# Mutating a helical minibinder against a dinitrogenase iron-molybdenum cofactor protein

The starting design is an 87-residue minibinder that lays its second and third helices against a dinitrogenase iron-molybdenum cofactor protein from an unclassified Candidatus Izimaplasma. All structures and changes in binding here are computed, not measured.

Target sequence: MAIIMNVKEVKVIAICANDTDTESNVASRFARCEYYTVYNHETLEFTFYKNIAKDEMSGAGGKAAKQISDLNVDVVLVPEVGPKAYDALEAFEIDIYRYTKSYSVRDAVYEFYENNLERVTSFTKKGKH

Starting binder: FLEEVKRITAEVVRETGLDPNSEPGRAVQNLLDSIERMTKLLEEIQNDPNYPDKDDKRWKIDVLKPGIRATTRLLNELLEQIREAAQ

Predicted structure:
């Protein structure tokens, strides 16, 4: 009996954020935003983390991806993502969704669960679109 | 809703002979547990007359509902894979 096991439950979401207030807006950058806000769907709580990669001279995307990976994140919500950050997030098995509007952090989480955010795929052979 | 999801899942397990200790069997149980937990949490929040922040209560209700639907969709996809593999 062969079963394809590509089912992933999303419990922990990281959101690029400008501030430690969930009513404030999502950030306009992934690797150099001020904070990563982490939402836990099991508890319905937000936790705020200062982005440790914000001021890196180079390699900010990889360092940011590592920080997010260490928080056991299933999904990250980003405004955009560069090739190196994309590769690092994919290597950590973190799915990437893109927001195109300036939502509050709370609203971005809601839009994700409503399936209103676009999945980011850099290479066409991996996605259907 | 929760009882319907459990009933359908039990039916698929009976029809296919799914081993609960297999990788797909554990995945089914994990998804069921998540759906049950979120459903109970939603009920607790909806029925709490003393919830202090009505905007926060509203947001939690609004995010839990699509979250439950998303996890149920995953369970249904997994159950379909299990049925197909058993044929």

Helix 2 of the binder faces target Glu9, Glu42 and Leu44. Helix 3 sets its Trp59 among target Tyr39, Phe46, Arg106 and Val109, passes the target helix bearing Tyr110, Tyr113 and Glu114, and ends beside the target's N-terminal loop. Each step mutates the parent, meaning the best design so far.

## Step 1: Thr71→Ile

Binder Thr71, on helix 3, only grazes target Glu9. The Thr71→Ile variant shows no predicted gain or loss, so the parent stays. Isoleucine rests more fully against Glu9, but binder Pro24 loses target Met5, and the two changes may cancel.

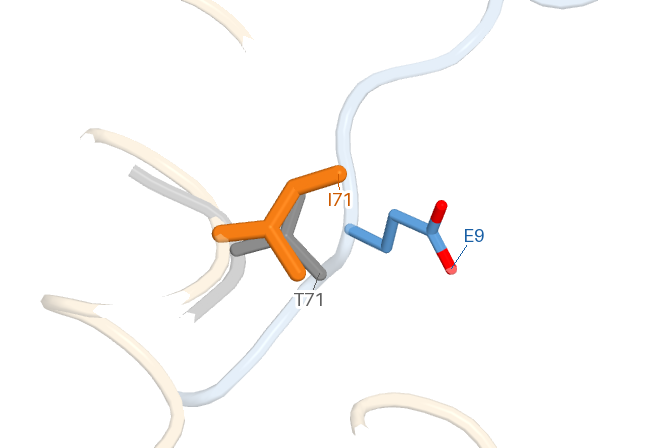
Thr71→Ile beside target Glu9, with the old side chain gray, the new one orange and target residues blue. These views use one predicted model apiece and draw its polar contacts as dashes; only those that persist from model to model count as bonds in the text.

## Step 2: Leu41→Ile

Binder Leu41, on helix 2, leans on target Leu44. Leu41→Ile is expected to weaken the complex and is dropped. Isoleucine hardly reaches Leu44, while binder Pro24 and Leu74 lose target Met5 and Glu9, respectively. Branching next to the backbone probably gives the wrong shape for this spot.

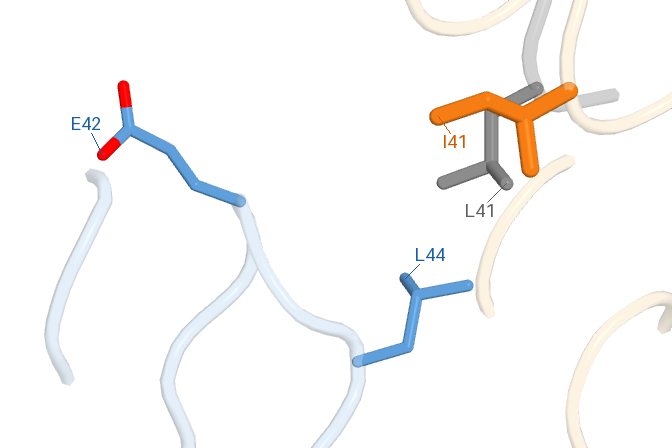
Leu41→Ile with target Glu42 and Leu44.

## Step 3: Met38→His

Binder Met38, on helix 2, brushes target Glu9 and His41. When Met38→His is introduced, predicted binding improves, and this becomes the parent.

Histidine hydrogen-bonds to target Glu42 and to the backbone of target His41. A ring that can donate and accept hydrogen bonds likely suits this polar loop better than a loosely placed methionine. That apparently outweighs binder Pro24 losing target Met5 and binder Leu31 losing target Glu9.

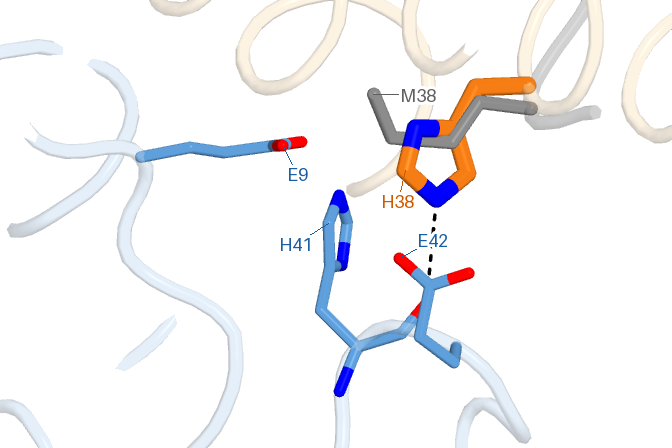
Met38→His with target Glu9, His41 and Glu42.

## Step 4: Leu64→Ala

Binder Leu64, on helix 3, sits against target Leu44. With Leu64→Ala, the binder is predicted to grip far worse, so leucine stays.

Alanine still meets Leu44, and binder Val63 gains nonpolar contacts, but binder His38 loses its hydrogen bond to target Glu42 and binder Asp55 its salt bridge to target Arg106. Leucine's bulk may set the spacing that these polar contacts need.

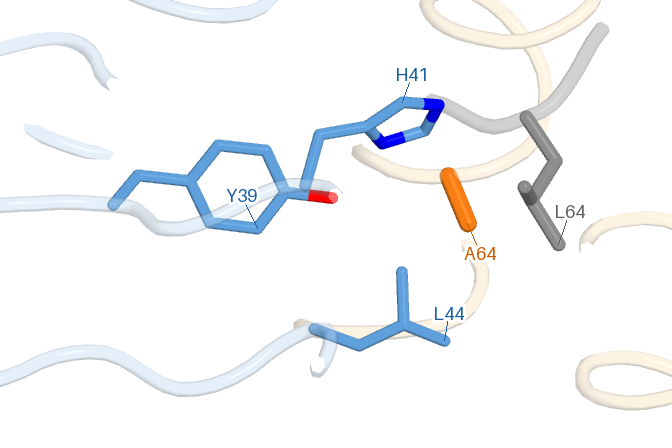
Leu64→Ala with target Tyr39, His41 and Leu44.

## Step 5: Thr71→Ile

In the parent carrying His38, binder Thr71 still just skims target Glu9. The Thr71→Ile variant is a keeper, predicted to bind better, and becomes the parent.

Isoleucine itself also only skims Glu9, though binder Leu31 regains its contact with that residue. The same mutation is neutral in step 1, where Leu31 has no such loss to recover, so its value may depend on the surrounding sequence.

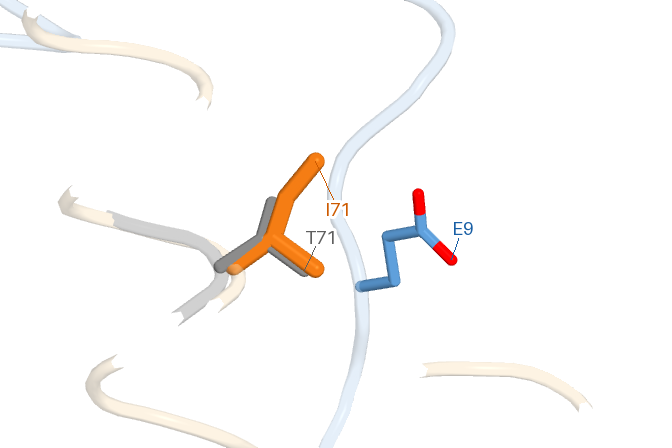
Thr71→Ile with target Glu9.

## Step 6: Leu74→Asn

Binder Leu74, on helix 3, lies against target Val7 and Glu9. Leu74→Asn is expected to loosen the complex and is not kept. Asparagine holds on to Val7 and hydrogen-bonds to the backbone of target Lys8, but gives up Glu9. The new bond probably does not repay the lost nonpolar surface and the cost of stripping water from an amide.

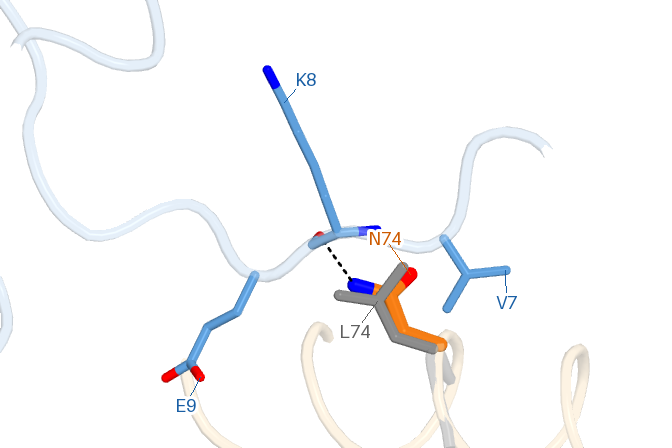
Leu74→Asn with target Val7, Lys8 and Glu9.

## Step 7: Pro66→Leu

Binder Pro66, within helix 3, nestles against target Tyr110, Tyr113 and Glu114. When Pro66→Leu goes in, modelled binding holds steady, and the parent stays. Leucine touches the same residues, but binder Arg69 loses its salt bridge to Glu114, and binder Gln81 and Ile82 come off target Ile3. Those losses may offset any benefit from a better helix former.

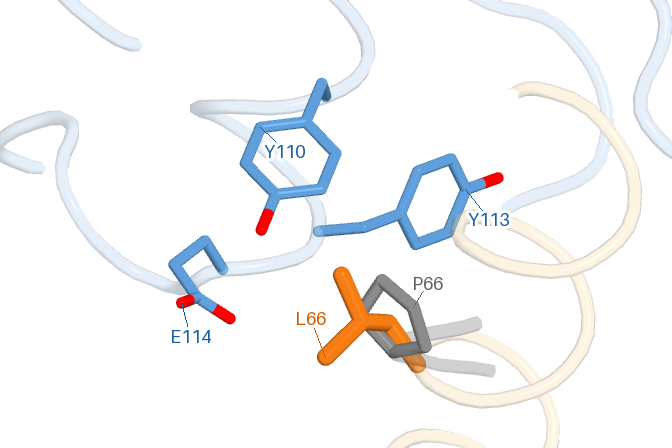
Pro66→Leu with target Tyr110, Tyr113 and Glu114.

## Step 8: Glu77→Arg

Binder Glu77, on helix 3, makes only glancing contact with target Val7. With Glu77→Arg, the predicted grip is about the same, so glutamate remains. Arginine brushes target Asn6 and Val7, while binder Gln81 and Ile82 lose contact with target Ile3. Neither charge finds a partner on the target, which likely explains why the reversal matters little.

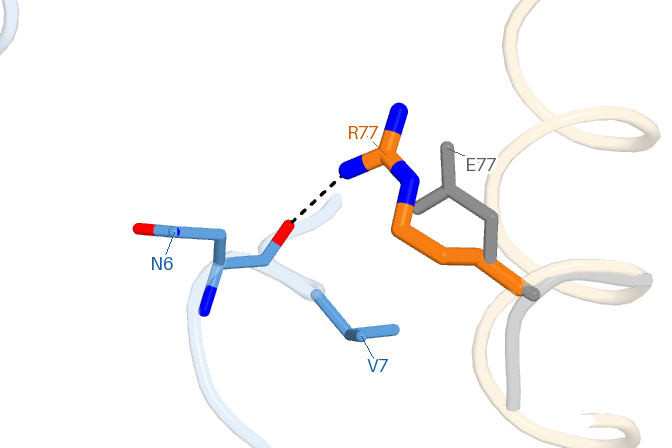
Glu77→Arg with target Asn6 and Val7.

## Step 9: Arg37→Leu

Binder Arg37, on helix 2, forms a salt bridge with target Glu42 but also sits near the positive charge of target Lys11. The Arg37→Leu variant is one to drop, with weaker predicted binding. Leucine makes no lasting contact with the target. The salt bridge seems to be worth more than relief from the nearby repulsion.

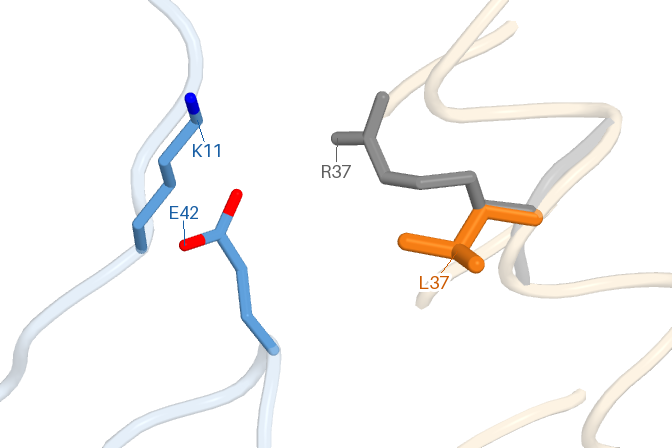
Arg37→Leu with target Lys11 and Glu42.

## Step 10: Ile45→Pro

Binder Ile45, on helix 2, only just reaches target Leu44. Ile45→Pro is expected to weaken the complex severely and is discarded. The variant cannot be placed reliably on the target, so there are no contacts to interpret. Proline lacks the backbone NH used in helical hydrogen bonds and plausibly distorts helix 2.

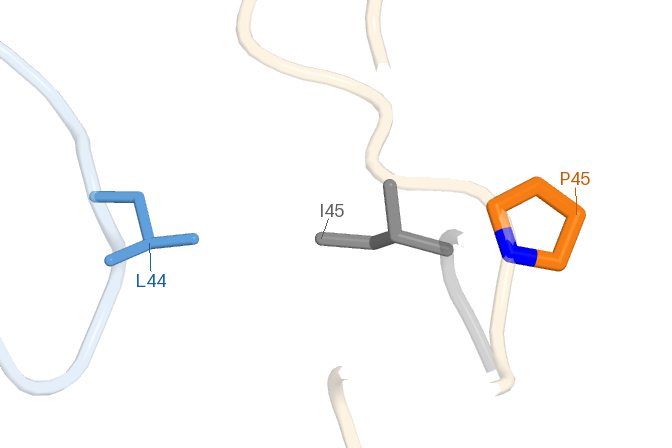
Ile45→Pro with target Leu44, the variant overlaid on the parent's pose.

## Step 11: Pro66→Ala

Binder Pro66 still lies against target Tyr110, Tyr113 and Glu114. When Pro66→Ala is introduced, computed binding improves, making this the new parent.

Alanine keeps those contacts. The salt bridge to target Arg106 passes from binder Asp55 to binder Asp56, and Asp55 no longer sits near the like charge of target Glu23, although binder Leu31 loses target Glu9. Since leucine brings no gain here, removing proline seems insufficient. Alanine probably helps by favoring a helix while staying small.

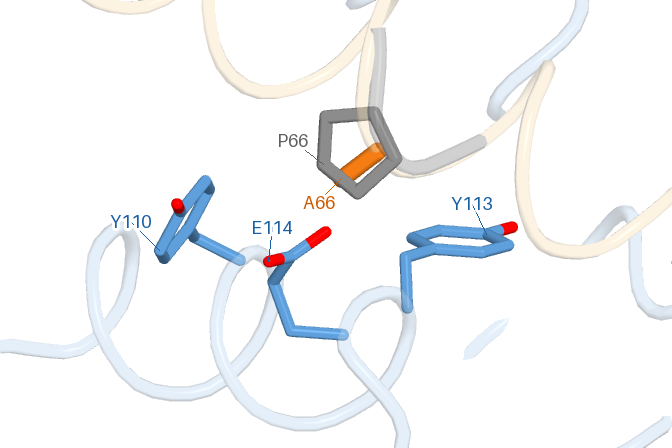
Pro66→Ala with target Tyr110, Tyr113 and Glu114.

## Step 12: Ala85→Glu

Binder Ala85, near the end of helix 3, touches target Met1 and Ile3. With Ala85→Glu, the binder is predicted to hold about as well, and the parent is unchanged. Glutamate keeps Ile3 and trades Met1 for target Ala2, hydrogen-bonding to its backbone. Chain ends are often mobile and wet, so a bond here may be worth little.

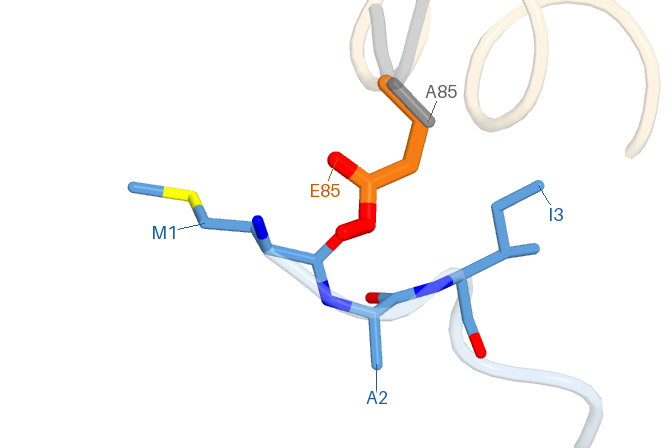
Ala85→Glu with target Met1, Ala2 and Ile3.

## Step 13: Ile71→Gln

In the current parent, binder Ile71 rests against target Glu9. The Ile71→Gln variant comes out level in predicted binding, so isoleucine stays. Glutamine hydrogen-bonds to Glu9, and binder Leu31 returns to that residue, but binder His38 loses both its packing and its backbone bond with target His41. One polar contact appears to be bought at the price of another.

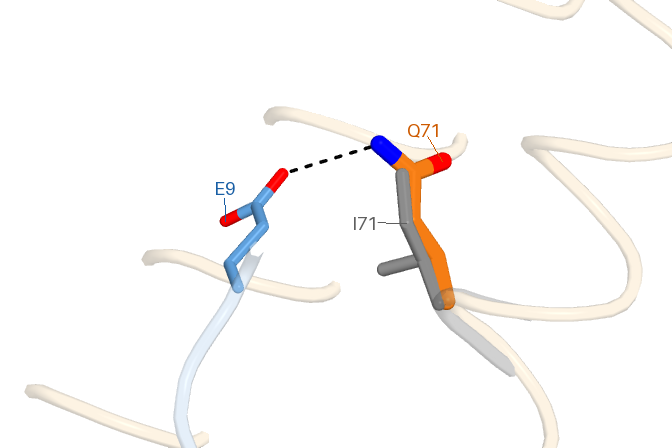
Ile71→Gln with target Glu9.

## Step 14: Trp59→Gln

Binder Trp59 fits among target Tyr39, Phe46, Arg106 and Val109 and hydrogen-bonds to the Arg106 backbone. Trp59→Gln is expected to weaken the complex greatly and is rejected.

Glutamine touches and hydrogen-bonds to Arg106 alone. Binder Val63 picks up target Tyr39, but binder Glu23 and Ala66 lose target Met5 and Tyr113, respectively. A slim amide presumably cannot fill the largely nonpolar pocket that the indole ring occupies.

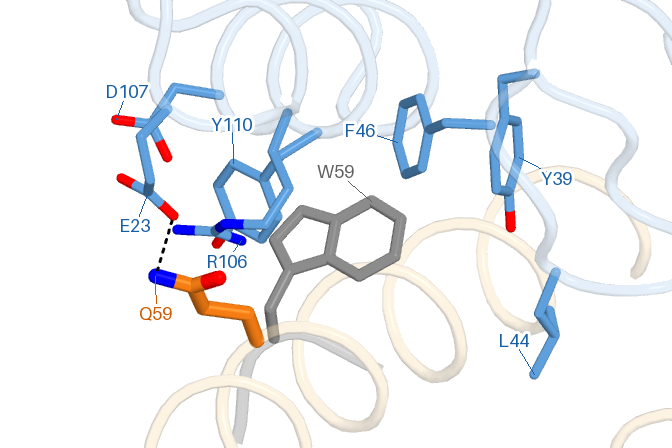
Trp59→Gln with target Glu23, Tyr39, Leu44, Phe46, Arg106, Asp107 and Tyr110.

## Step 15: Leu41→Gln

Binder Leu41 still leans on target Leu44. When Leu41→Gln enters the parent, predicted binding holds steady, and leucine is retained. Glutamine exchanges the Leu44 contact for a hydrogen bond to the backbone of target Glu42. Taken with isoleucine in step 2, this suggests that shape and reach matter more here than hydrophobicity alone.

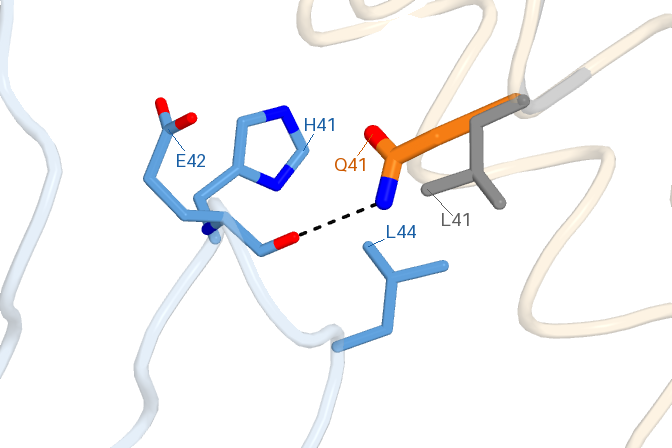
Leu41→Gln with target His41, Glu42 and Leu44.

## Step 16: Leu64→Phe

Binder Leu64 meets target Leu44 from helix 3. With Leu64→Phe, the modelled grip is far worse, and the parent stands.

Phenylalanine touches target His41 as well as Leu44, but binder His38 loses its hold on His41, and binder Leu41 comes off Leu44. The ring probably crowds out its neighbors. With alanine also faring badly, this position appears to have a narrow size tolerance.

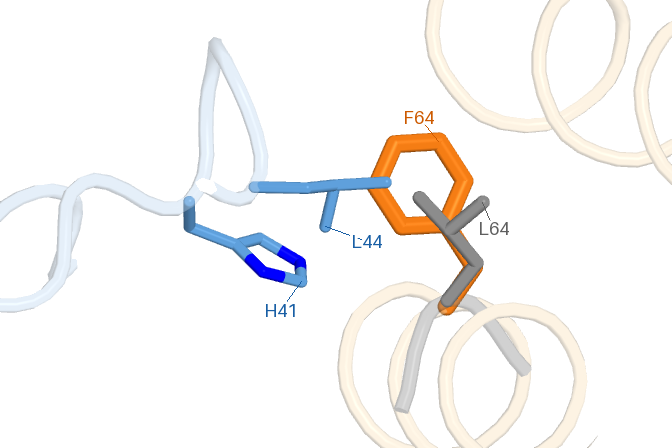
Leu64→Phe with target His41 and Leu44.

## The resulting design and what the target wants

The best design is the parent from step 11, carrying Met38→His, Pro66→Ala and Thr71→Ile. It is predicted to bind far better than the start, with a confidently modelled interface.

Final binder: FLEEVKRITAEVVRETGLDPNSEPGRAVQNLLDSIERHTKLLEEIQNDPNYPDKDDKRWKIDVLKAGIRAITRLLNELLEQIREAAQ

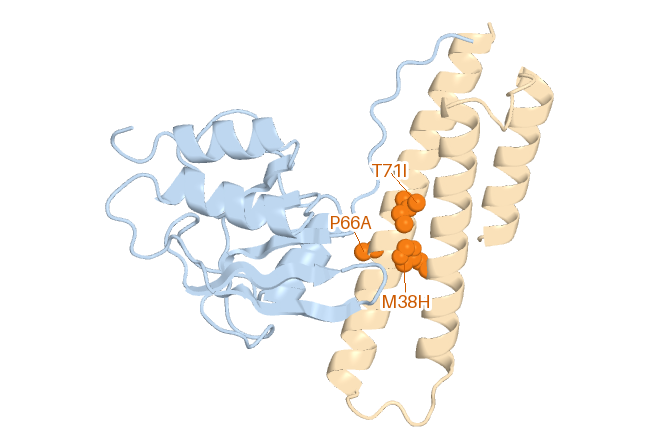
The whole final complex, with the target pale blue, the binder pale orange and side chains that differ from the start as orange spheres.

The predictions favor a well-fitted nonpolar core on binder helix 3: Trp59 in the pocket lined by target Tyr39, Phe46, Arg106 and Val109, a leucine at 64 against target Leu44, and Leu74 against target Val7 and Glu9. Binder position 66 does best with a small helix former facing the target's tyrosines. At binder position 71, isoleucine helps once His38 is present, and glutamine does about as well.

On helix 2, they favor polar partners for the target's His41 and Glu42, with binder His38 supplying hydrogen bonds and binder Arg37 a salt bridge. Binder position 41 accepts leucine or glutamine, and positions 77 and 85 tolerate the charge changes tried.

In the binder, the predictions argue against shrinking or enlarging Leu64, putting amides in place of Trp59 or Leu74, giving up the Arg37 salt bridge, branching next to the backbone at 41, and placing proline at 45. They reward a new hydrogen bond only when it costs little of what is already there.